Mutating an antibody Fv against nuclear transport factor 2

The target was nuclear transport factor 2 from Clonostachys: MAAPDIPTLVTQFVENHYLPDYDRNRGIISKYYHPQAMLTFESENHVGSEAIQAKLNSLPFQEIRHDKPNVRVQPSVTDGFVIALITGHFEASGLDKPFGFSQVFQLKVPDTLQADQFLICNDVFLLAF

The starting Fv, numbered sequentially along its heavy (H:) and light (L:) chains, was: VH: EVQLQQSGAELVKPGASVKLSCTASGFTGRVYEMHWVKQRPEQGLEWIGRILPQDGYKKYDPKFQGKATITADTSSNSAYLQLSSLTSEDTAVYYCSRKDILSPDEYWGQGTLVTVSA VL: DIQMTQSPSSLSASLGGKVTITCKASQDIKNFLAWYQHKPGKGPRLLIHYASKLQPGIPSRFSGSGSGRDYSFSISNLEPEDIATYYCLQSKSISTFGGGTKLEIK

The two are predicted to dock like this:
């Protein structure tokens, strides 16, 4: 049986680790971010995993649930990194309809090739309509 | 220094229509709701409805269906409340508010007095 | 659709004291409830969202609690600037204000 390829591992990271942990306990999500990562959240830039955690904690949702997303993965020109485009929908407390989103990660591929050990270096998030 | 500036007081005759405006300045959020609220003299607040300008999604309290029409223009950062077939029951102060979707931020205009006088 | 019953309609309390205001919904609103302060000549001010979450910049002497259909709002250490009318607002299905509570300080 062949080892999973990188796109399969990235999809597992997003679907089985990042989004479920985001939905279950957003207060720990910074564990997936590089200490120097940048989040662009709509038009706001947040630099460093601590600032990113503070931004995500400030969101007004107490409960959130992501639907299964579409994930597309492309190698970066920089060795050891990949780009992931994520599109999907979520429902959240205080919202009276699902909202679409698009999100781009640049991910550092872990030497261990374990899906839960990817690090997010760049994160760009927009609501989609 | 964010601001919601509402249009000036209106004195109108029964049966007419009026269109109130609410203009935002200094805001940076892209996705937000604009709400309208009515307060008759010496009475409480009544929610009229809201619009999500990004996709035009609207909701109204059923008691304002046919009375109120909410619209928005993202290019001018404005929302509007049109009231039709005015009666004395429409004499009130009307407030707009802006509620961001992705933050706890919420702001209110100063209110616009509409007086319907025969 | 969803009716909100707010009690009491008026209150008189002393400086430094504590007051509690209640709202009861006609059905379960799953904590989609906010509390507003309204002073004459100004727009309403959001104090608390999602039943118990304090807005940024609002003093901790304001608090909210409750679940299901039954919700409470309290102000402790009353100050003169707390003279206002207070409203609950449900937002589970469209939005509906409670009838309001006028607070006076004697």
């Amino acid at each position: 049986m062949a080892a999973p390829d990188i796109p399969t591992l990235v999809t597992q990271f997003v679907e089985n680790h990042y989004l479920p942990d985001y939905d279950r306990n957003r207060g720990i999500i910074s564990k997936y971010y590089h200490p120097q990562a940048m989040l662009t959240f709509e038009s706001e830039n947040h630099v460093g995993s601590e600032a990113i955690q503070a931004k995500l904690n400030s969101l007004p949702f107490q409960e959130i649930r992501h639907d299964k997303p579409n994930v597309r993965v492309q190698p970066s020109v920089t060795d050891g990194f990949v780009i992931a485009l994520i599109t999907g929908h979520f429902e959240a407390s205080g919202l009276d309809k699902p909202f679409g989103f698009s999100q781009v990660f640049q991910l550092k591929v872990p030497d261990t090739l374990q899906a839960d050990q990817f690090l997010i270096c760049n994160d760009v998030f927009l609501l989609a309509f | 220094e964010v601001q919601l500036q509402q249009s000036g007081a209106e004195l109108v005759k029964p049966g007419a229509s009026v269109k109130l405006s609410c203009t935002a300045s200094g805001f940076t959020g892209r996705v937000y709701e604009m709400h309208w609220v009515k307060q008759r003299p010496e009475q409480g607040l009544e929610w009229i409805g809201r619009i999500l300008p990004q996709d035009g999604y609207k909701k109204y309290d059923p008691k304002f269906q046919g009375k109120a029409t909410i619209t928005a223009d993202t290019s001018s950062n404005s929302a509007y409340l049109q009231l039709s077939s005015l009666t004395s029951e429409d004499t009130a102060v009307y407030y707009c508010s802006r509620k961001d979707i992705l933050s706890p931020d919420e702001y209110w205009g100063q209110g616009t007095l509409v007086t319907v006088s025969a | 659709d969803i009716q909100m019953t707010q009690s009491p309609s008026s209150l008189s309390a002393s400086l430094g004291g504590k007051v509690t205001i209640t709202c009861k919904a006609s059905q379960d609103i799953k904590n989609f409830l906010a509390w507003y302060q309204h002073k004459p000549g100004k727009g309403p001010r959001l104090l608390i969202h999602y039943a118990s979450k304090l807005q940024p910049g609002i003093p901790s002497r304001f608090s909210g609690s409750g679940s299901g259909r039954d919700y409470s709002f309290s102000i402790s250490n009353l100050e003169p600037e707390d003279i206002a009318t207070y409203y609950c607002l449900q937002s589970k299905s469209i939005s509906t204000f409670g009838g309001g509570t006028k607070l006076e300080i004697k």

All structures and outcomes here were computed predictions about the binding interface, not measurements.

The first mutant was H:R30Q/L52F/I101H. H:Arg30 had formed a salt bridge with target Glu42 and a hydrogen bond to the backbone of Leu127 (target residues carry no prefix). H:Leu52 had touched Phe99, and H:Ile101 both Leu95 and Phe99. In the prediction, these mutations rendered the binder far less sticky, and the starting Fv remained the parent sequence, the best so far. No reliable bound structure emerged, so lost charge pairing and hydrophobic contact were only plausible causes.

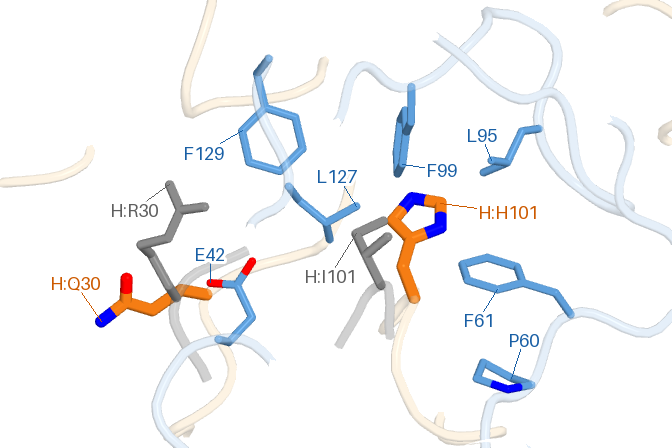
H:I101H and H:R30Q near target Glu42, Leu95 and Phe99, with old side chains gray, new ones orange and target residues blue. Throughout, dashed lines are the polar contacts of just the one model drawn; only those that persist from model to model count as bonds in the text.

H:Q54E/Y57H altered CDR-H2, where H:Gln54 had rested on Phe129 and H:Tyr57 on Lys97. The pair produced tighter predicted binding and entered the parent sequence. Both new residues kept those partners, H:Lys59 traded its salt bridge with Asp96 for a backbone hydrogen bond, and L:Tyr50 reached Glu63. Extra negative charge near Lys97 may have helped.

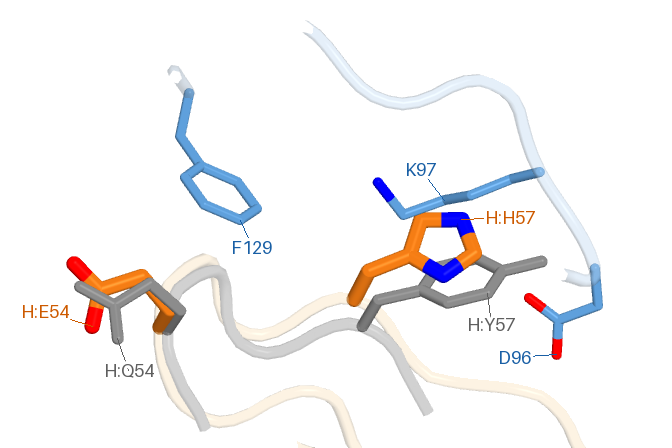
H:Y57H and H:Q54E with target Asp96, Lys97 and Phe129.

Next came H:D55L/L102R with L:K53G. H:Asp55 had paired with Lys97 and touched Phe129, H:Leu102 had nestled among Phe41, Glu42, Phe61 and Leu127, and L:Lys53 had met Gln62. This mutant was a far weaker predicted hit and was dropped. It could not be placed reliably on the target, perhaps because a charged arginine suited the largely hydrophobic site poorly.

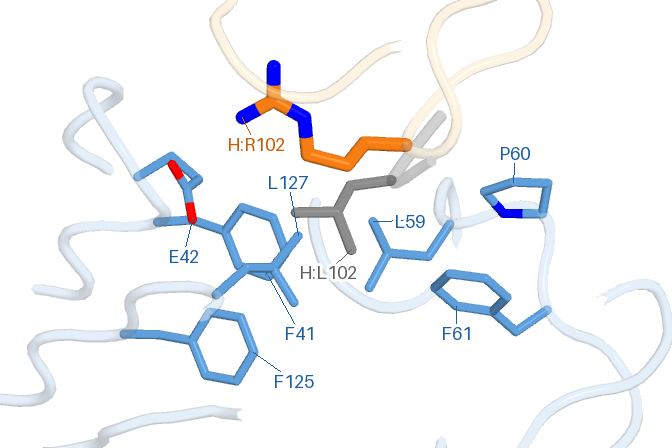
H:L102R with target Phe41, Glu42, Phe61 and Leu127.

H:I101L/S103F changed CDR-H3, where H:Ile101 had covered Leu95 and Phe99 and H:Ser103 had grazed Pro60. Computed affinity moved sharply downward, so the parent sequence stayed. H:Leu101 kept both partners and H:Phe103 reached Glu44, but L:Tyr50 lost Glu63 and Ser93. The bulky ring may have disturbed the light chain's fit.

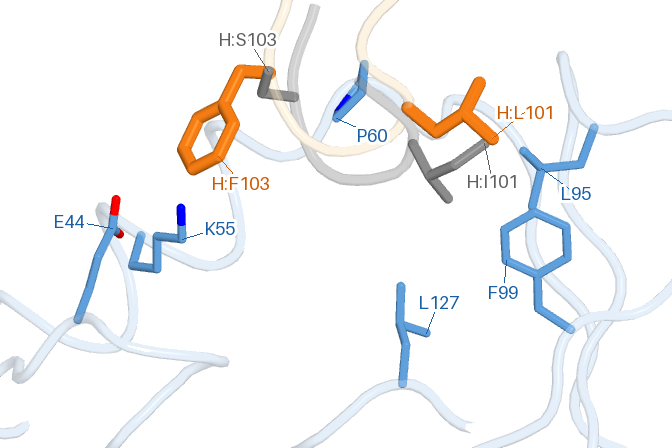
H:I101L and H:S103F with target Glu44, Pro60, Leu95 and Phe99.

H:G29S was combined with L:F32I/S95H. Of the old residues, only L:Phe32 had a steady contact, with Ser93. The mutant was predicted to stick better and became the parent sequence. H:Ser29 made no lasting contact and L:Ile32 merely brushed Ser93 and Gly94, but L:His95 hydrogen-bonded to Asp96. That bond, made by a longer polar side chain, was a plausible but unisolated source of the gain.

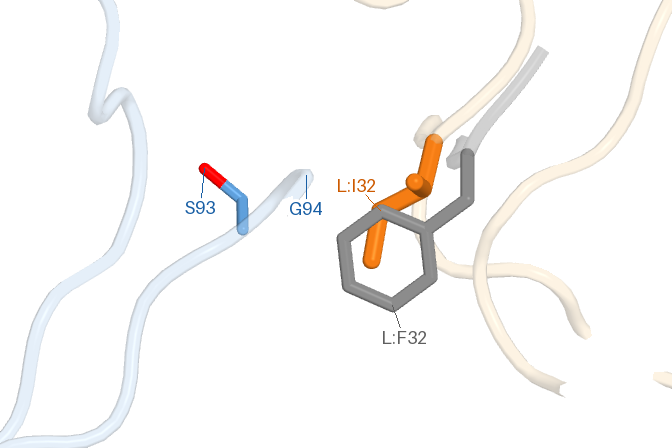
L:F32I with target Ser93 and Gly94.

H:R50G/D55S with L:Y50Q replaced the salt-bridge partners of Asp96 and Lys97, respectively, and a tyrosine that had lain against Gln62 and Ser93 while hydrogen-bonding to Glu63. The modelled binder held the target far less firmly and was discarded. H:Gly50 and H:Ser55 lost steady contact, L:Gln50 met Pro60 and the Gln62 backbone, and the Fv shifted. Removing several polar anchors probably unseated it.

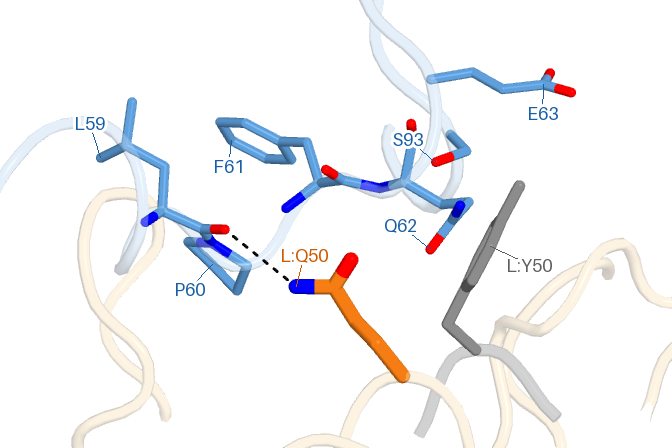
L:Y50Q with target Pro60, Gln62, Glu63 and Ser93.

In H:D55I with L:K53Y, the old aspartate had engaged Lys97 and Phe129, and the old lysine Gln62. The mutations made the binder less sticky in the model and were not kept. H:Ile55 still touched Phe129 and L:Tyr53 still touched Gln62. Isoleucine could not pair with Lys97, so the lost charge may have mattered, though the tyrosine could also have contributed.

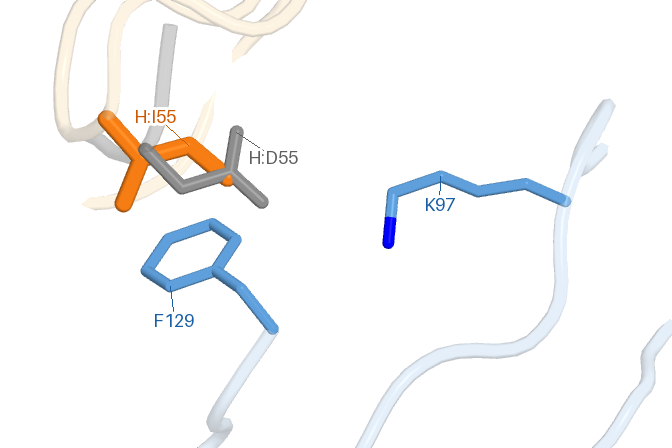
H:D55I with target Lys97 and Phe129.

H:R30L/P104I exchanged the arginine bonded to Glu42 and Leu127 and a proline resting on Pro60. The result was weaker predicted binding, leaving the parent sequence unchanged. H:Ile104 retained Pro60, whereas H:Leu30 found no steady partner. The likely cost was that leucine offered neither arginine's charge nor its side-chain hydrogen bonding.

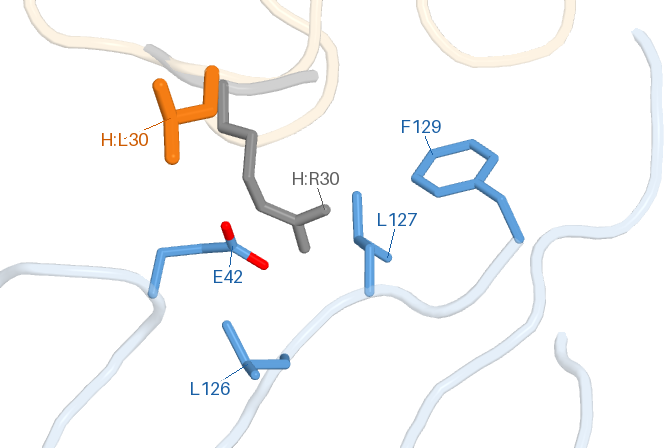
H:R30L with target Glu42, Leu127 and Phe129.

H:L52A came with L:Y50L. H:Leu52 had contacted Phe99 and Phe129, and L:Tyr50 had contacted Gln62, Glu63 and Ser93. The mutant was a much weaker computed hit and was set aside. H:Ala52 fell out of contact and L:Leu50 lay on Pro60 instead. A new salt bridge from H:Glu54 to Lys97 apparently could not offset the lost packing and hydrogen bonds.

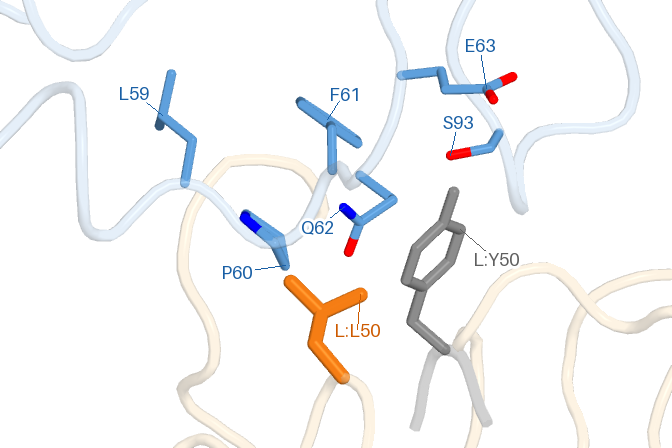
L:Y50L with target Pro60, Gln62, Glu63 and Ser93.

Before H:V31L/L102I/S103T, H:Val31 had touched Leu127 and Phe129, H:Leu102 had filled the site around Phe41 and Phe61, and H:Ser103 had skimmed Pro60. Predicted affinity moved downward, and the mutant was dropped. H:Leu31 added Glu42 and H:Thr103 still skimmed Pro60, but H:Ile102 kept only Phe41. Isoleucine branches nearer the backbone than leucine, suggesting that shape mattered here as well as hydrophobicity.

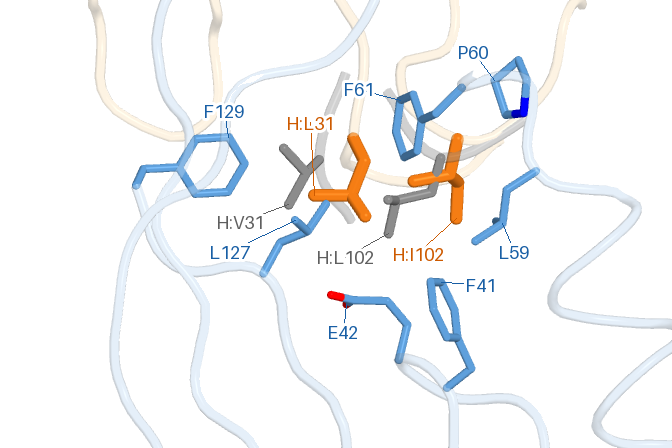
H:L102I and H:V31L with target Phe41, Glu42, Phe61 and Leu127.

H:V31A/I101F shrank the valine on Leu127 and Phe129 and enlarged the isoleucine on Leu95, Phe99 and Leu127. This binder was expected to stick worse than the parent sequence, which was retained. H:Ala31 made only glancing contact and H:Phe101 added Phe129, while H:Leu102 lost Glu42 and H:Lys99 lost a hydrogen bond to the Gly94 backbone. The ring may have displaced its CDR-H3 neighbours.

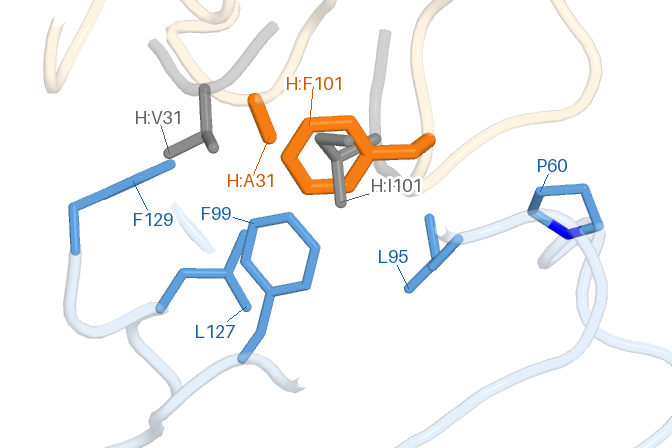
H:I101F and H:V31A with target Leu95, Phe99, Leu127 and Phe129.

H:R50D/D55S revisited the salt bridges to Asp96 and Lys97. With it, the binder was predicted to hold the target much less firmly, and neither mutation was kept. H:Ser55 touched only Phe129, and H:Asp50 put a negative charge beside Asp96, probably turning attraction into repulsion.

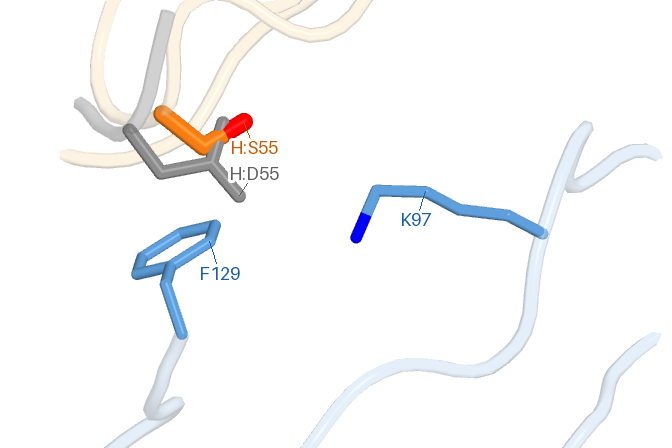
H:D55S with target Lys97 and Phe129.

H:V31L/E54G/P104G replaced the valine on Leu127 and Phe129, the glutamate on Phe129 and the proline on Pro60. It rendered the modelled binder less sticky and was discarded. H:Leu31 kept valine's partners, but both glycines scarcely reached theirs, and H:Ile101 lost Leu127. Thinner packing and more flexible loops were possible causes.

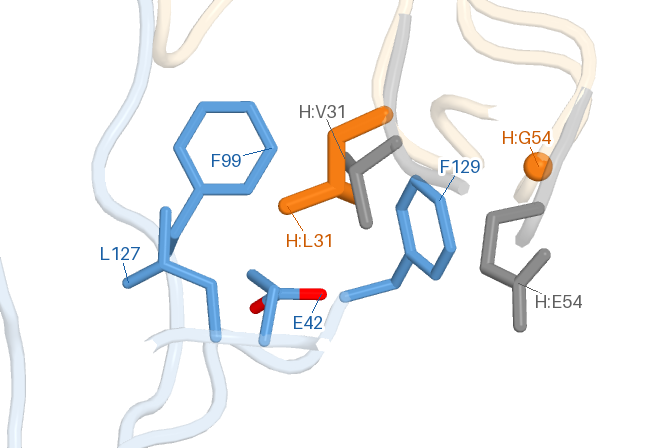
H:V31L and H:E54G with target Leu127 and Phe129.

H:R30F with L:Y50R replaced the arginine at Glu42 and Leu127 and the tyrosine at Gln62, Glu63 and Ser93. It produced far weaker computed binding, so the parent sequence stood. H:Phe30 made no stable contact. L:Arg50 lay along Pro60 to Gln62 and bonded to the Phe61 backbone, but approached the like-charged Arg26. Repulsion and the lost salt bridge probably outweighed those new contacts.

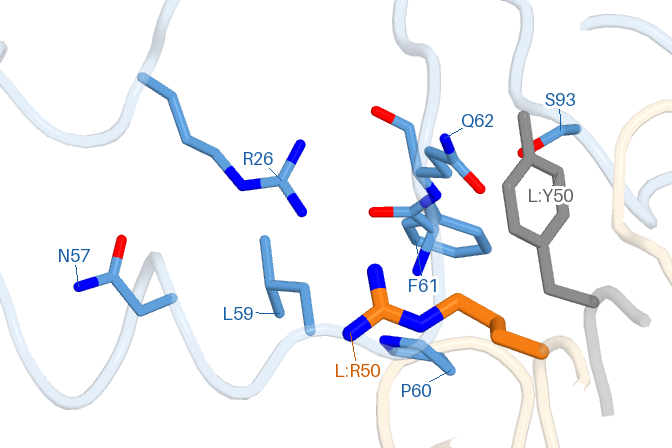
L:Y50R with target Arg26, Pro60, Phe61 and Gln62.

H:V31A/L52I changed two neighbours of Phe129, of which the valine had also touched Leu127 and the leucine Phe99. The mutant was a stronger predicted hit and became the parent sequence. H:Ala31 only grazed the target, H:Ile52 added Lys97, and H:Arg30 and H:Ile101 both gained Phe129, although H:Asp55 lost its salt bridge. Alanine may have let its neighbours close in, but its earlier pairing with H:I101F showed that it guaranteed no gain.

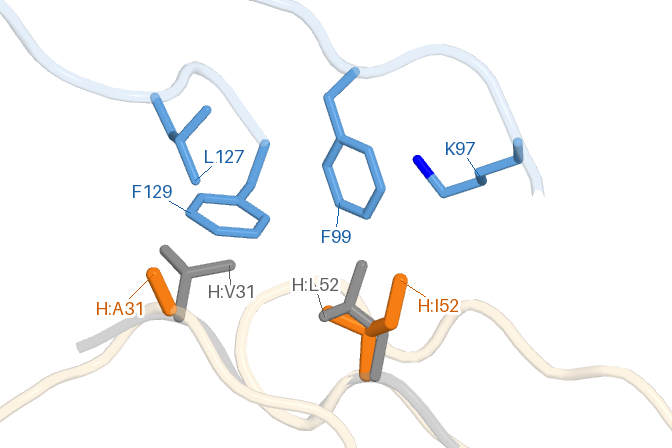
H:L52I and H:V31A with target Lys97, Phe99, Leu127 and Phe129.

H:H57Y/D100E restored tyrosine where histidine had touched Lys97, and lengthened an aspartate with no steady target contact. Modelled affinity moved downward, and the mutant was dropped. H:Tyr57 touched Lys97, H:Glu100 found no partner, and the H:Asp55 salt bridge returned. However, H:Leu102 lost Glu42 and L:Tyr50 lost Glu63, suggesting an indirect cost that contacts at the mutated positions did not explain.

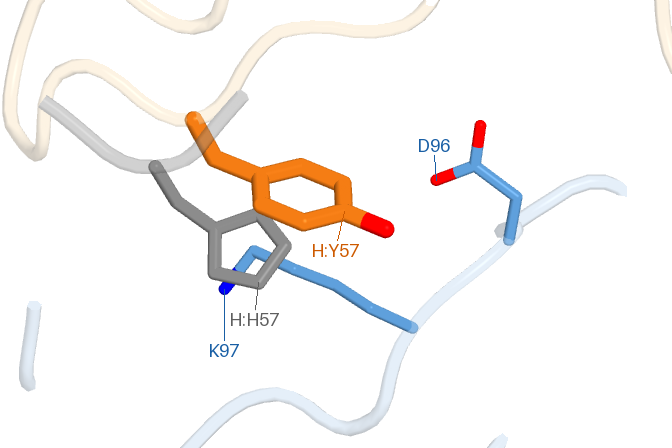
H:H57Y with target Asp96 and Lys97.

H:A31V with L:H95F replaced the alanine grazing Leu127 and Phe129 and the histidine bonded to Asp96. The binder was predicted to stick worse and was not kept. H:Val31 regained its packing, but H:Arg30, H:Ile52 and H:Ile101 all lost Phe129, and L:Phe95 met Asp96 without a hydrogen bond. Crowding, the lost bond or both could have been responsible.

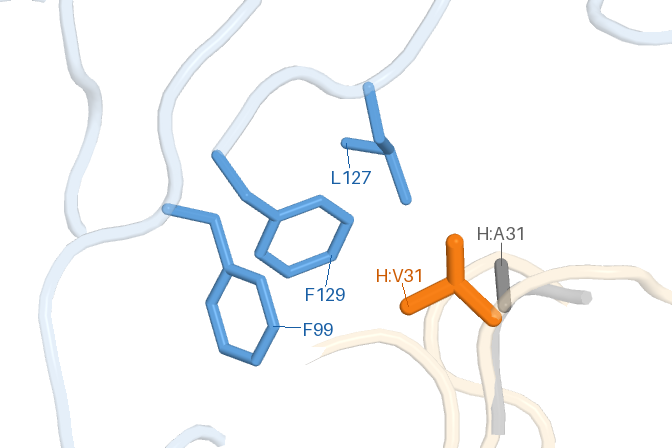
H:A31V with target Phe99, Leu127 and Phe129.

The best design, predicted to bind far better than the start, carried H:G29S/V31A/L52I/Q54E/Y57H and L:F32I/S95H: VH: EVQLQQSGAELVKPGASVKLSCTASGFTSRAYEMHWVKQRPEQGLEWIGRIIPEDGHKKYDPKFQGKATITADTSSNSAYLQLSSLTSEDTAVYYCSRKDILSPDEYWGQGTLVTVSA VL: DIQMTQSPSSLSASLGGKVTITCKASQDIKNILAWYQHKPGKGPRLLIHYASKLQPGIPSRFSGSGSGRDYSFSISNLEPEDIATYYCLQSKSIHTFGGGTKLEIK

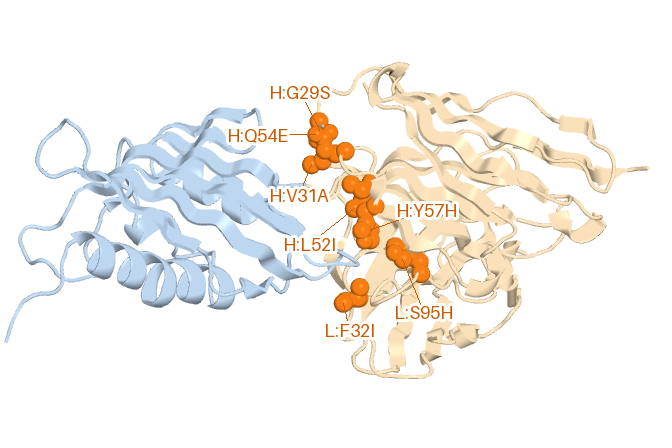
The final complex, with the target pale blue, the binder pale orange and side chains that differ from the start as orange spheres.

Although no mutation was tested alone, the predictions favored a closely fitted aliphatic centre: H:Leu102 against Phe41, Phe61 and Leu127, and H:Ile101 and H:Ile52 over Phe99 and Phe129, with a small H:Ala31 apparently leaving room. Around it they favored complementary polar groups: H:Arg30 for Glu42, H:Arg50 and L:His95 for Asp96, and L:Tyr50 for Gln62 and Glu63. H:Glu54, H:Asp55 and H:His57 suited the edge at Lys97 and Phe129, though a salt bridge to Lys97 appeared dispensable. The predictions disfavored mutants that removed either arginine or L:Tyr50, added like charge beside Asp96 or Arg26, trimmed packing residues to glycine, or brought charge, aromatic bulk or different branching into the tip of CDR-H3.